Designing a minibinder against corrinoid adenosyltransferase MMAB

The target is corrinoid adenosyltransferase MMAB: MDKSKEEQKKKQLKIYTRTGDKGKSSLFTGERRKKDDTIFEALGTTDELSCAVGLAGEFGNDAGHQFMDRLEKIQSLLQDVGSNIATPRTKAQDGKLARTEFPSGSVEELEGWIDEYTEQLPPLTNFILPSGGKTSASLHMARAICRRTERRLVPLVSSGDVDAEVGRYINRLSDFLFTLARFAAMTENKEEKIYRRVKGQDK

The starting minibinder is: GAEERRERIKREVERYLDEIREAEDEEDAERLDELADALMEFIQSDDAERYVSSVERNRWLQKVNNYKQSLGRVDVD

Predicted starting complex, target first:
């Protein structure tokens, strides 16, 4: 008889029963309630970001781009981002803290990739809109979600519950996604749309 | 010298970027938009073009554009 299957079945039953009994009251007391909402939002947007990066990767593959390995690495690192967020650094046991540390060097890797693509791009002389073909547009969608993830992380980094390196990674990732979107549009020979401010708003 | 001027320009860009982040944290879309426009103009100034590489300036312009795009809203009138 497989003891592991019996324990999993018992665990499932407990989990189902517990979610009905306990979740609401612990989530709605004071500052704990606000922090839990922020953690849940950050985890949700991190998941959404990984999905958006994956979608952009599919369009990139269809268009014949060569950066999909980098997007896959980003998705793997987003799992590590999620693990860090899910393990508040001020409360978790030391063993969990060690297992959920965010890898060093990842921000510098993004910076190097940004430099690599930027050297191949013409100067950006106007503000552009999200556009430039399906690969570029989907990378801009991922960029926007990444910016929302960053906003969700600000209070968690400030409180020390999420590592500062995670915050730096998400901030830099939005810059990378913007740069890669420009690169994708350029290599596909797709024109990017220019933002045009309404006359009379210049100062 | 030239290196000192480049470092002063870089510090000014970083000061702008810090103010942009502060405006974003405060959800002050009008201030963020004004700062982004001012920073774009500063990066494209004759001094910046003279003392800072085109690659470095292009990175800054991309970052400014990313911040401006991220708000997606400007309360005008």
């Amino acid at each position: 008889m497989d003891k592991s299957k019996e324990e999993q079945k018992k665990k499932q039953l407990k989990i189902y029963t517990r979610t009905g009994d306990k979740g609401k009251s612990s989530l709605f007391t004071g500052e704990r309630r606000k922090k839990d909402d922020t953690i849940f939002e950050a985890l949700g947007t991190t998941d959404e970001l990984s999905c958006a990066v994956g979608l952009a990767g599919e369009f990139g593959n269809d268009a014949g781009h060569q950066f999909m390995d980098r997007l896959e690495k980003i998705q793997s690192l987003l799992q590590d981002v999620g693990s860090n967020i899910a393990t508040p650094r001020t409360k978790a046991q030391d063993g969990k803290l060690a297992r959920t540390e965010f890898p060093s060097g990842s921000v510098e890797e993004l910076e190097g990739w940004i430099d690599e693509y930027t050297e191949q791009l013409p100067p950006l002389t106007n503000f552009i809109l999200p556009s430039g073909g399906k690969t570029s547009a989907s990378l801009h969608m991922a960029r926007a979600i990444c910016r929302r993830t960053e906003r969700r992380l600000v209070p968690l980094v400030s409180s020390g519950d999420v590592d500062a390196e995670v915050g730096r990674y998400i901030n830099r990732l939005s810059d990378f996604l913007f740069t890669l979107a420009r690169f994708a549009a350029m290599t596909e020979n797709k024109e990017e749309k220019i933002y045009r401010r309404v006359k009379g708003q210049d100062k | 010298g030239a290196e000192e001027r480049r470092e002063r320009i870089k510090r000014e860009v970083e000061r702008y970027l810090d103010e942009i982040r502060e405006a974003e944290d405060e959800e002050d879309a009008e201030r963020l938009d004004e700062l982004a426009d001012a920073l774009m103009e500063f990066i494209q100034s004759d001094d910046a073009e003279r003392y800072v590489s085109s690659v470095e300036r292009n990175r800054w312009l991309q970052k400014v554009n990313n911040y401006k795009q991220s708000l997606g809203r400007v309360d005008v009138d």

All structures here are computer models, and every effect on binding is predicted from them rather than measured.

1. The first mutant makes four binder changes: D33Y, A36Y, V64Y and K68M. In the starting design, our first baseline, D33 forms a salt bridge with target R197, A36 grazes target F127, and V64 and K68 pack against that ring, with K68 also reaching target Y195. Computed binding goes down. M68 still meets F127, but no new tyrosine finds a steady partner, and binder D37 also loses its bridge to R197. Three bulky rings may be more than this patch can accommodate.

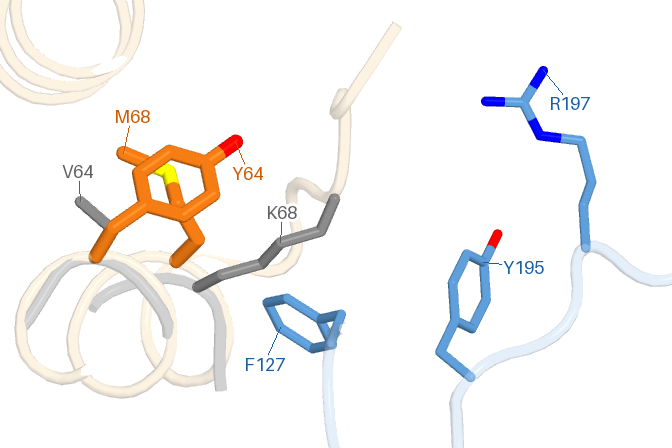
K68M and V64Y beside target F127, Y195 and R197, with old side chains gray, new ones orange and target residues blue. The close-ups each come from a single predicted structure, whose polar contacts are dashed; the discussion ignores those that don't recur across predictions.

2. Next come Q62S and Q69M. Binder Q62 hydrogen-bonds to target T118, T179 and R182, while Q69 bonds to the backbone of target I128 and rests against P130 and R143. Predicted affinity barely moves, so the baseline stays. S62 touches only target F178, whereas M69 nestles among target I128, L129, P130, H140, R143 and F178. Better packing at one position may offset lost hydrogen bonds at the other.

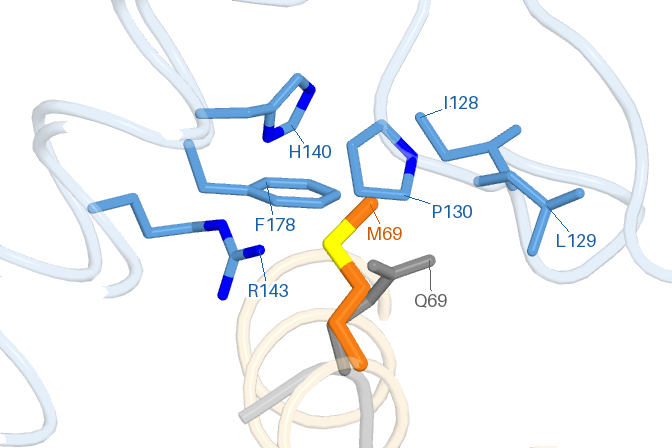
Q69M among target I128, L129, P130, H140, R143 and F178.

3. This mutant combines D33A, V55I, R59D and Q69K. Binder D33 and R59 form salt bridges with target R197 and D115, respectively, V55 touches target E119, and Q69 lies against target R143. Computed binding drops sharply. The model cannot place the binder reliably, so there are no new contacts to interpret. Repulsion is one plausible cause, since the old arrangement would put an acid beside D115 and a lysine beside R143.

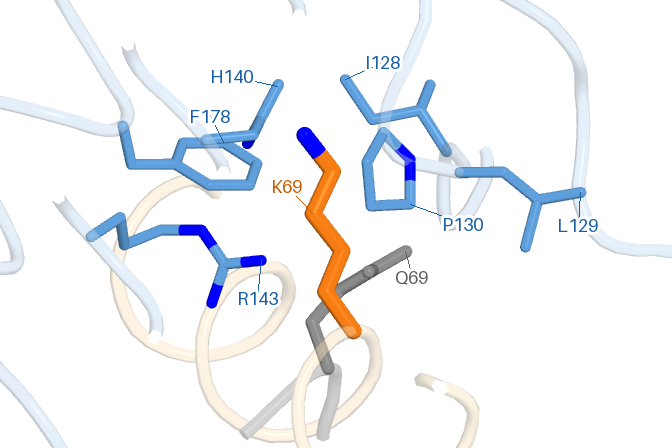
Q69K laid onto the earlier design's pose, with target I128, P130, H140 and R143.

4. R21N is paired with N65W. Binder R21 only brushes target E150 and N171, while N65 sits against target L124, F127 and F178 and hydrogen-bonds to the N126 backbone. Predicted affinity decreases. N21 has no steady partner, and W65 reaches target I128 and Y195, but binder Q62 and K68 lose packing against T179 and Y195. The large ring may make its contacts at its neighbours' expense.

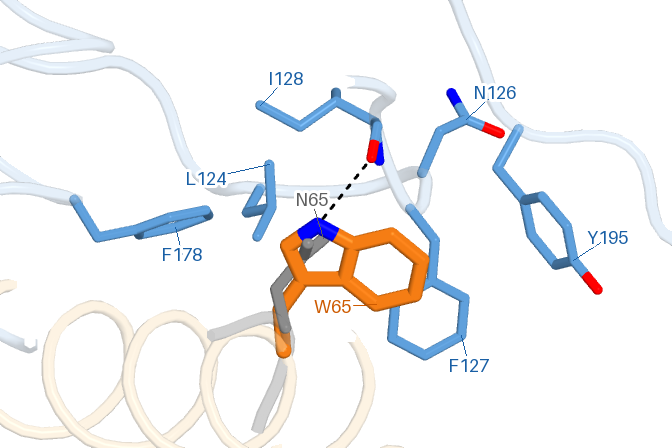
N65W with target L124, N126, F127, I128, F178 and Y195.

5. R21Y and A36L alter two marginal contacts, R21 with target E150 and N171, and A36 with target F127. There is little difference in computed binding, and neither change is kept. Y21 makes no lasting contact and L36 still only grazes F127, which probably explains the small response, although binder Q69 picks up contacts with target R143 and F178.

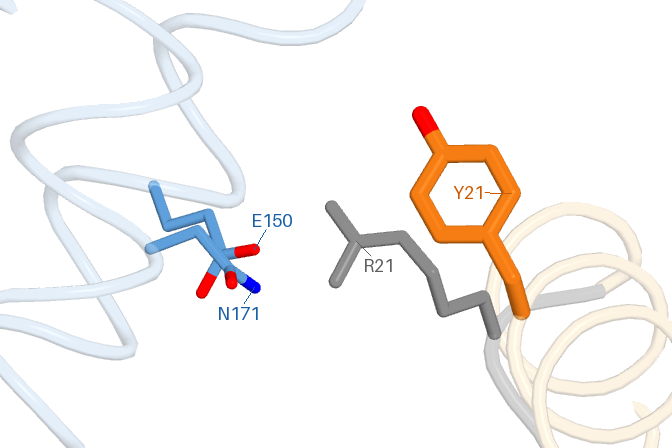
R21Y near target E150 and N171.

6. V76N changes a binder loop residue that has no stable contact with the target. Predicted affinity holds steady, as does the baseline. The asparagine is equally unengaged, so this position seems to lie outside the interface. A new hydrogen bond from binder Q69 to target R143 brings no evident benefit.

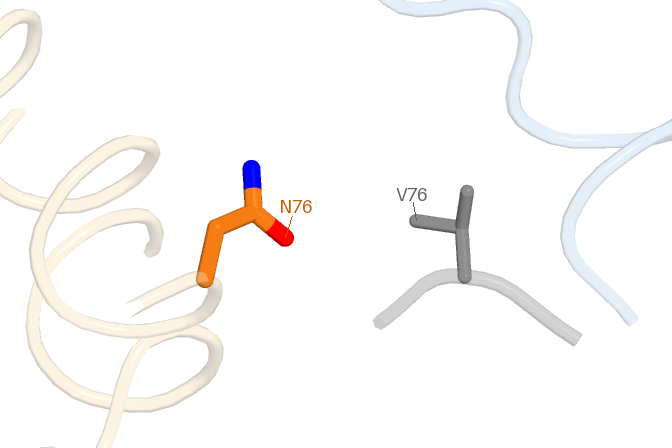
V76N, with the old binder laid onto the new pose and no target residue close enough to draw.

7. A36W and K63S arrive together. Binder A36 lies at the edge of target F127, and K63 forms a salt bridge with target D175 while sitting near the like-charged R172. Computed binding falls. W36 now packs against F127 and S63 hydrogen-bonds to D175, but binder D33 loses target R197 and K68 loses target Y195. The missing salt bridges may outweigh the added ring contact.

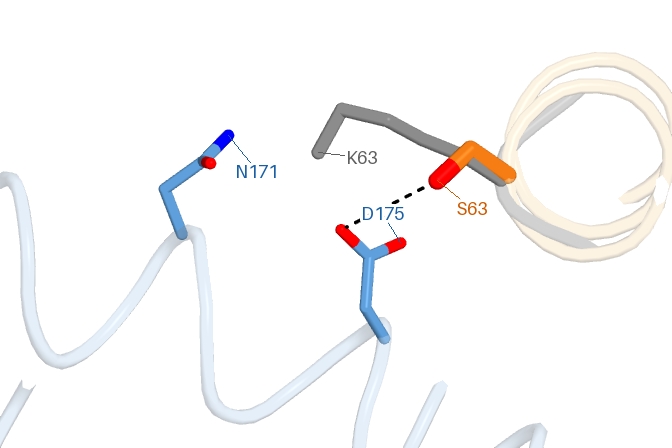
K63S beside target N171 and D175.

8. E24D and D25Y change neighbours on the binder's first helix. E24 forms a salt bridge with target R147, and D25 has no steady partner. Predicted affinity increases, making this mutant the baseline. The shorter D24 bridges to both target R147 and R151, Y25 packs against target V154, and binder K63 and Q69 add contacts elsewhere. Both charge pairing and nonpolar packing could contribute.

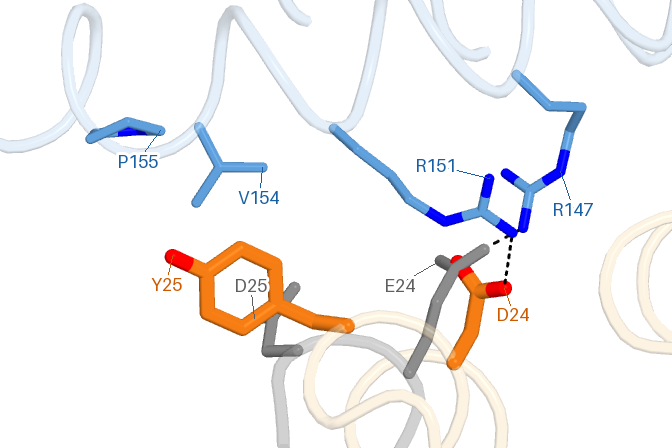
E24D and D25Y with target R147, R151, V154 and P155.

9. Q69L and R73E both fall on the fourth helix. Binder Q69 now hydrogen-bonds to target H140, R143 and the I128 backbone, while R73 has no regular contact. Computed binding goes up, and both changes are carried forward. L69 packs against target L129, P130, R143 and F178, and E73 lightly touches target A144, R147 and R151. Leucine plausibly suits this largely nonpolar pocket, and an acid should suit the nearby arginines, but their effects cannot be separated.

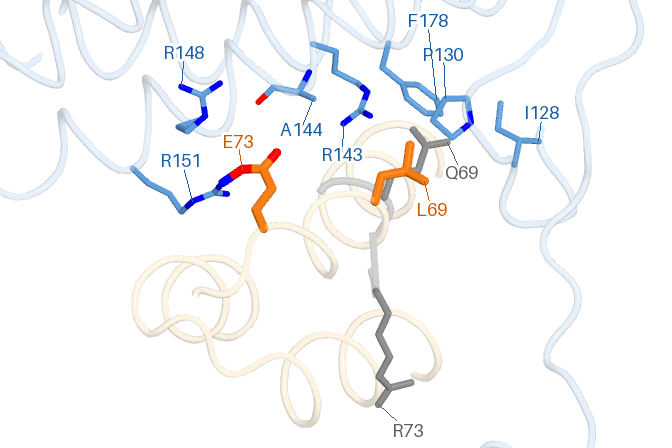
Q69L and R73E with target I128, P130, R143, A144, R151 and F178.

10. The next pair is N58E and N66L. Binder N58 hydrogen-bonds to the target backbone at P122 and L124, and N66 bonds to target R143, S174 and D175. The result is a large decrease in predicted affinity. E58 keeps the L124 bond but loses P122, while L66 packs in place without hydrogen bonds. Binder M40, Q44 and V55 also lose contacts. An amide can both donate and accept hydrogen bonds, and one or both sites probably depend on that versatility.

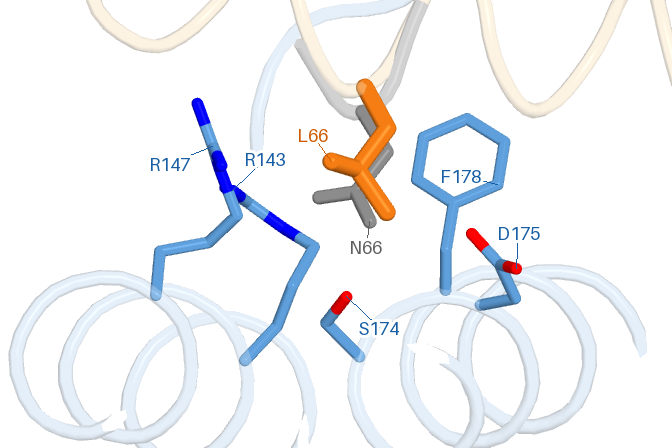
N66L among target R143, R147, S174, D175 and F178.

11. M40F is a single change on the second helix, where the methionine lies against target N126 and F127. Computed binding rises, and F40 joins the baseline. Its ring covers the target loop from L124 through F127, although binder Q44 loses its hydrogen bond to the T125 backbone. Here the credit belongs to one change, most likely because a broad, rigid ring buries more of the loop.

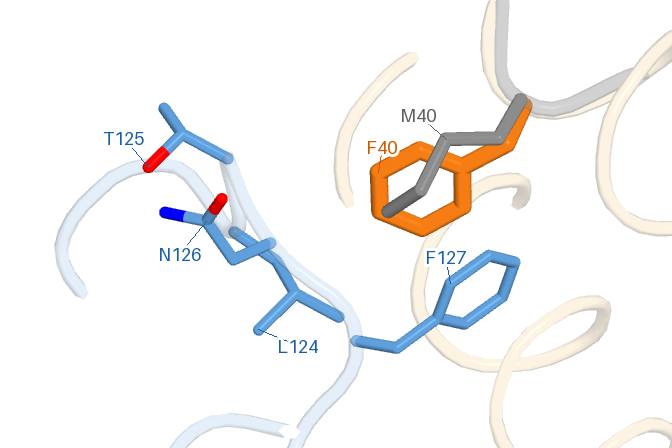
M40F beside target L124, T125, N126 and F127.

12. D24E restores the original glutamate, alongside Q44H. Binder D24 bridges to target R147 and R151, and Q44 just skims target L124 and T125. Predicted affinity is essentially unchanged, so the baseline stands. E24 keeps only the R147 bridge, while H44 hydrogen-bonds to the L124 backbone. Either the gain and loss cancel, or the bridge to R151 matters little.

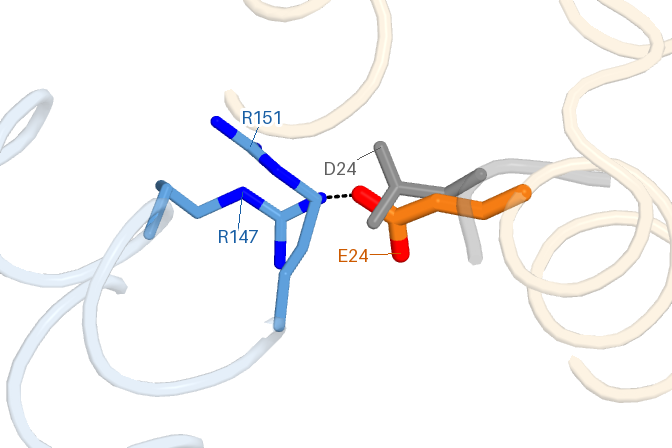
D24E with target R147 and R151.

13. This mutant carries R21F, V55L, N58Q and V74L. Binder R21 and V74 have no steady contacts, V55 touches target E119, and N58 bonds to the target backbone at P122 and L124. Predicted affinity increases, and all four changes enter the baseline. F21 meets target V154, L55 spreads across target D115, T118 and E119, and L74 stays unengaged. Q58 retains an amide and the L124 bond, so the P122 bond appears dispensable. Added nonpolar packing is a reasonable explanation, though no single change is isolated.

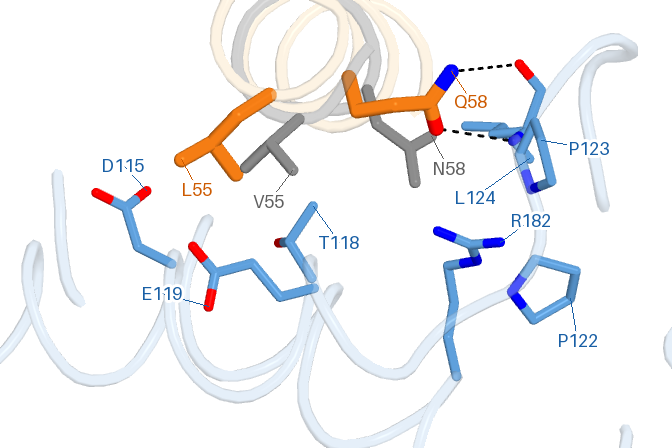
N58Q and V55L with target D115, T118, E119, P122, P123 and L124.

14. A38E is tried with S70A. Binder A38 has no steady target partner, while S70 hydrogen-bonds to target R151. Computed binding stays level, and neither change is adopted. E38 finds no partner either, and A70 only brushes R151, suggesting that the serine's hydrogen bond is worth little.

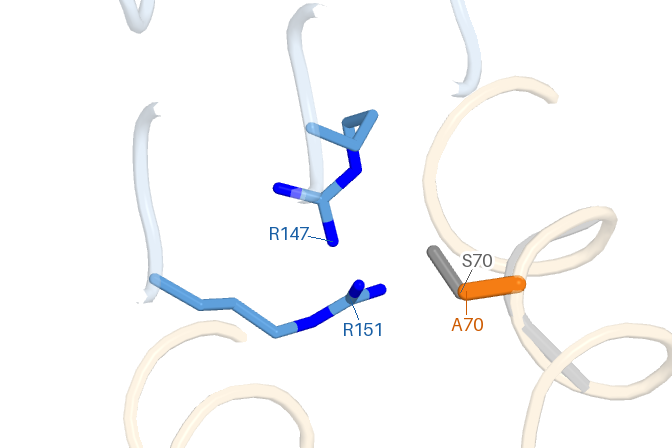
S70A near target R147 and R151.

15. S70A appears again, now with D47A. Binder D47, on the third helix, makes no lasting target contact, and S70 has its bond to target R151. No real shift in predicted affinity follows, and the baseline remains. A47 is unengaged and A70 again grazes R151. The same result with a different companion strengthens the inference that the hydroxyl is optional.

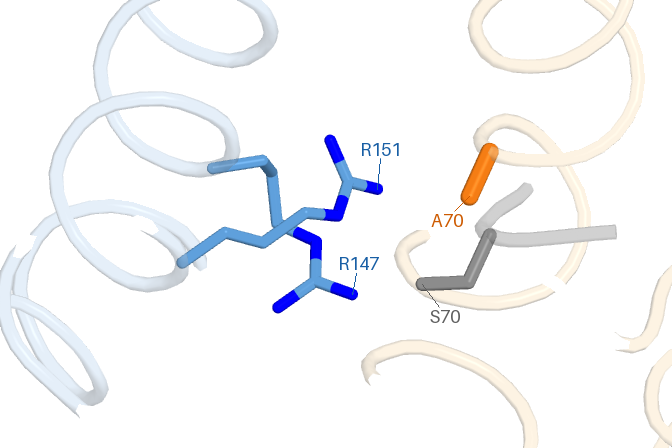
S70A in this mutant, with target R147 and R151.

16. F21R and K63R introduce two arginines. Binder F21 rests on target V154, and K63 pairs with target D175 near R172. Computed binding is about the same, so F21 and K63 stay. R63 preserves the salt bridge, while R21 leaves V154 and skims target E150 and N171. This hints that F21 is not the main source of the gain in mutant 13, unless R63 masks its loss.

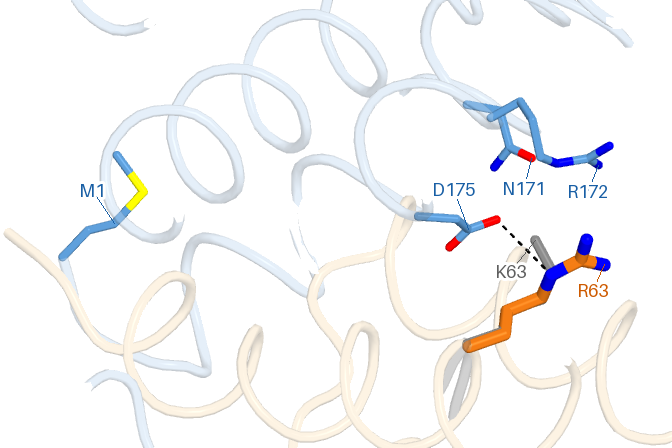
K63R with target M1, N171, R172 and D175.

17. R15E reverses a charge on the binder's first helix, at a position without steady target contact. Predicted affinity hardly responds, and the change is not kept. E15 also has no partner and is probably too far from the target for its charge to matter.

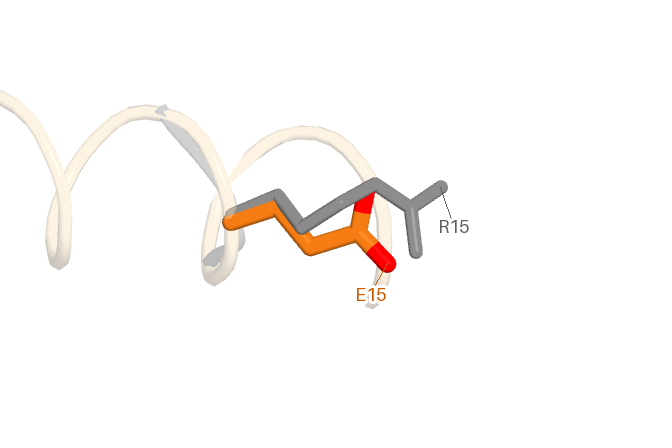
R15E, with no target residue close enough to draw.

18. D24T is combined with V64L. Binder D24 forms salt bridges with target R147 and R151, and V64 lies against target F127. Computed binding goes down. L64 still touches F127, but T24 has no steady partner, and binder Y25, N66 and S70 lose contacts with target P155, F178 and R151, respectively. Removing the acid is the likelier cause, though the larger residue at 64 may contribute.

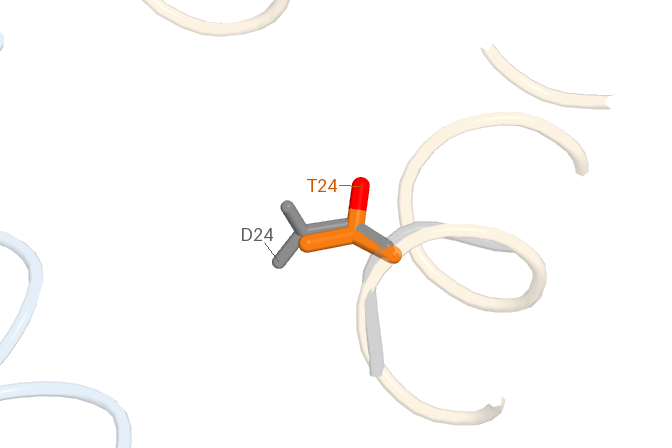
D24T, with the old binder laid onto the new pose and no target residue close enough to draw.

The best design overall is mutant 13, whose predicted affinity is far above that of the start and whose interface is modelled with confidence. It carries R21F, E24D, D25Y, M40F, V55L, N58Q, Q69L, R73E and V74L.

Its sequence is: GAEERRERIKREVERYLDEIFEADYEEDAERLDELADALFEFIQSDDAERYVSSLERQRWLQKVNNYKLSLGELDVD

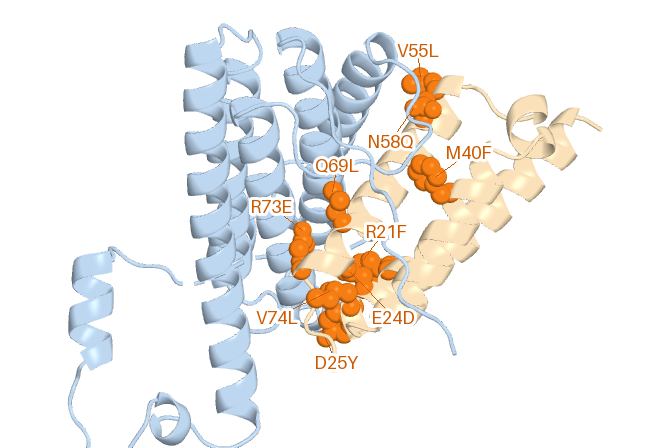
The whole final complex, with the target pale blue, the binder pale orange and side chains that differ from the start as orange spheres.

The predictions favor a binder whose fourth helix mixes polar and nonpolar contacts. Amides at binder positions 58, 62, 65 and 66 hydrogen-bond to the backbone of the target loop and to target T118, R143, S174, D175, T179 and R182. Around them, the favored design places leucines at 55 and 69, tyrosine at 25 against target V154 and P155, and phenylalanine at 40 along target L124 to F127. Only that phenylalanine has its predicted benefit shown in isolation.

The predictions also favor matched charges: an acid at binder 24, and perhaps 73, facing target R147 and R151, acids at 33 and 37 facing target R197, and bases at 59 and 63 facing target D115 and D175. Binder positions 15, 21, 38, 47, 70 and 76 appear tolerant. The warnings all come from combined changes and so are less certain, but computed binding argues against removing those charges, crowding target F127 with large aromatics at 36, 64 or 65, replacing the amides at 58 and 66 with an acid and a leucine, or putting lysine at 69.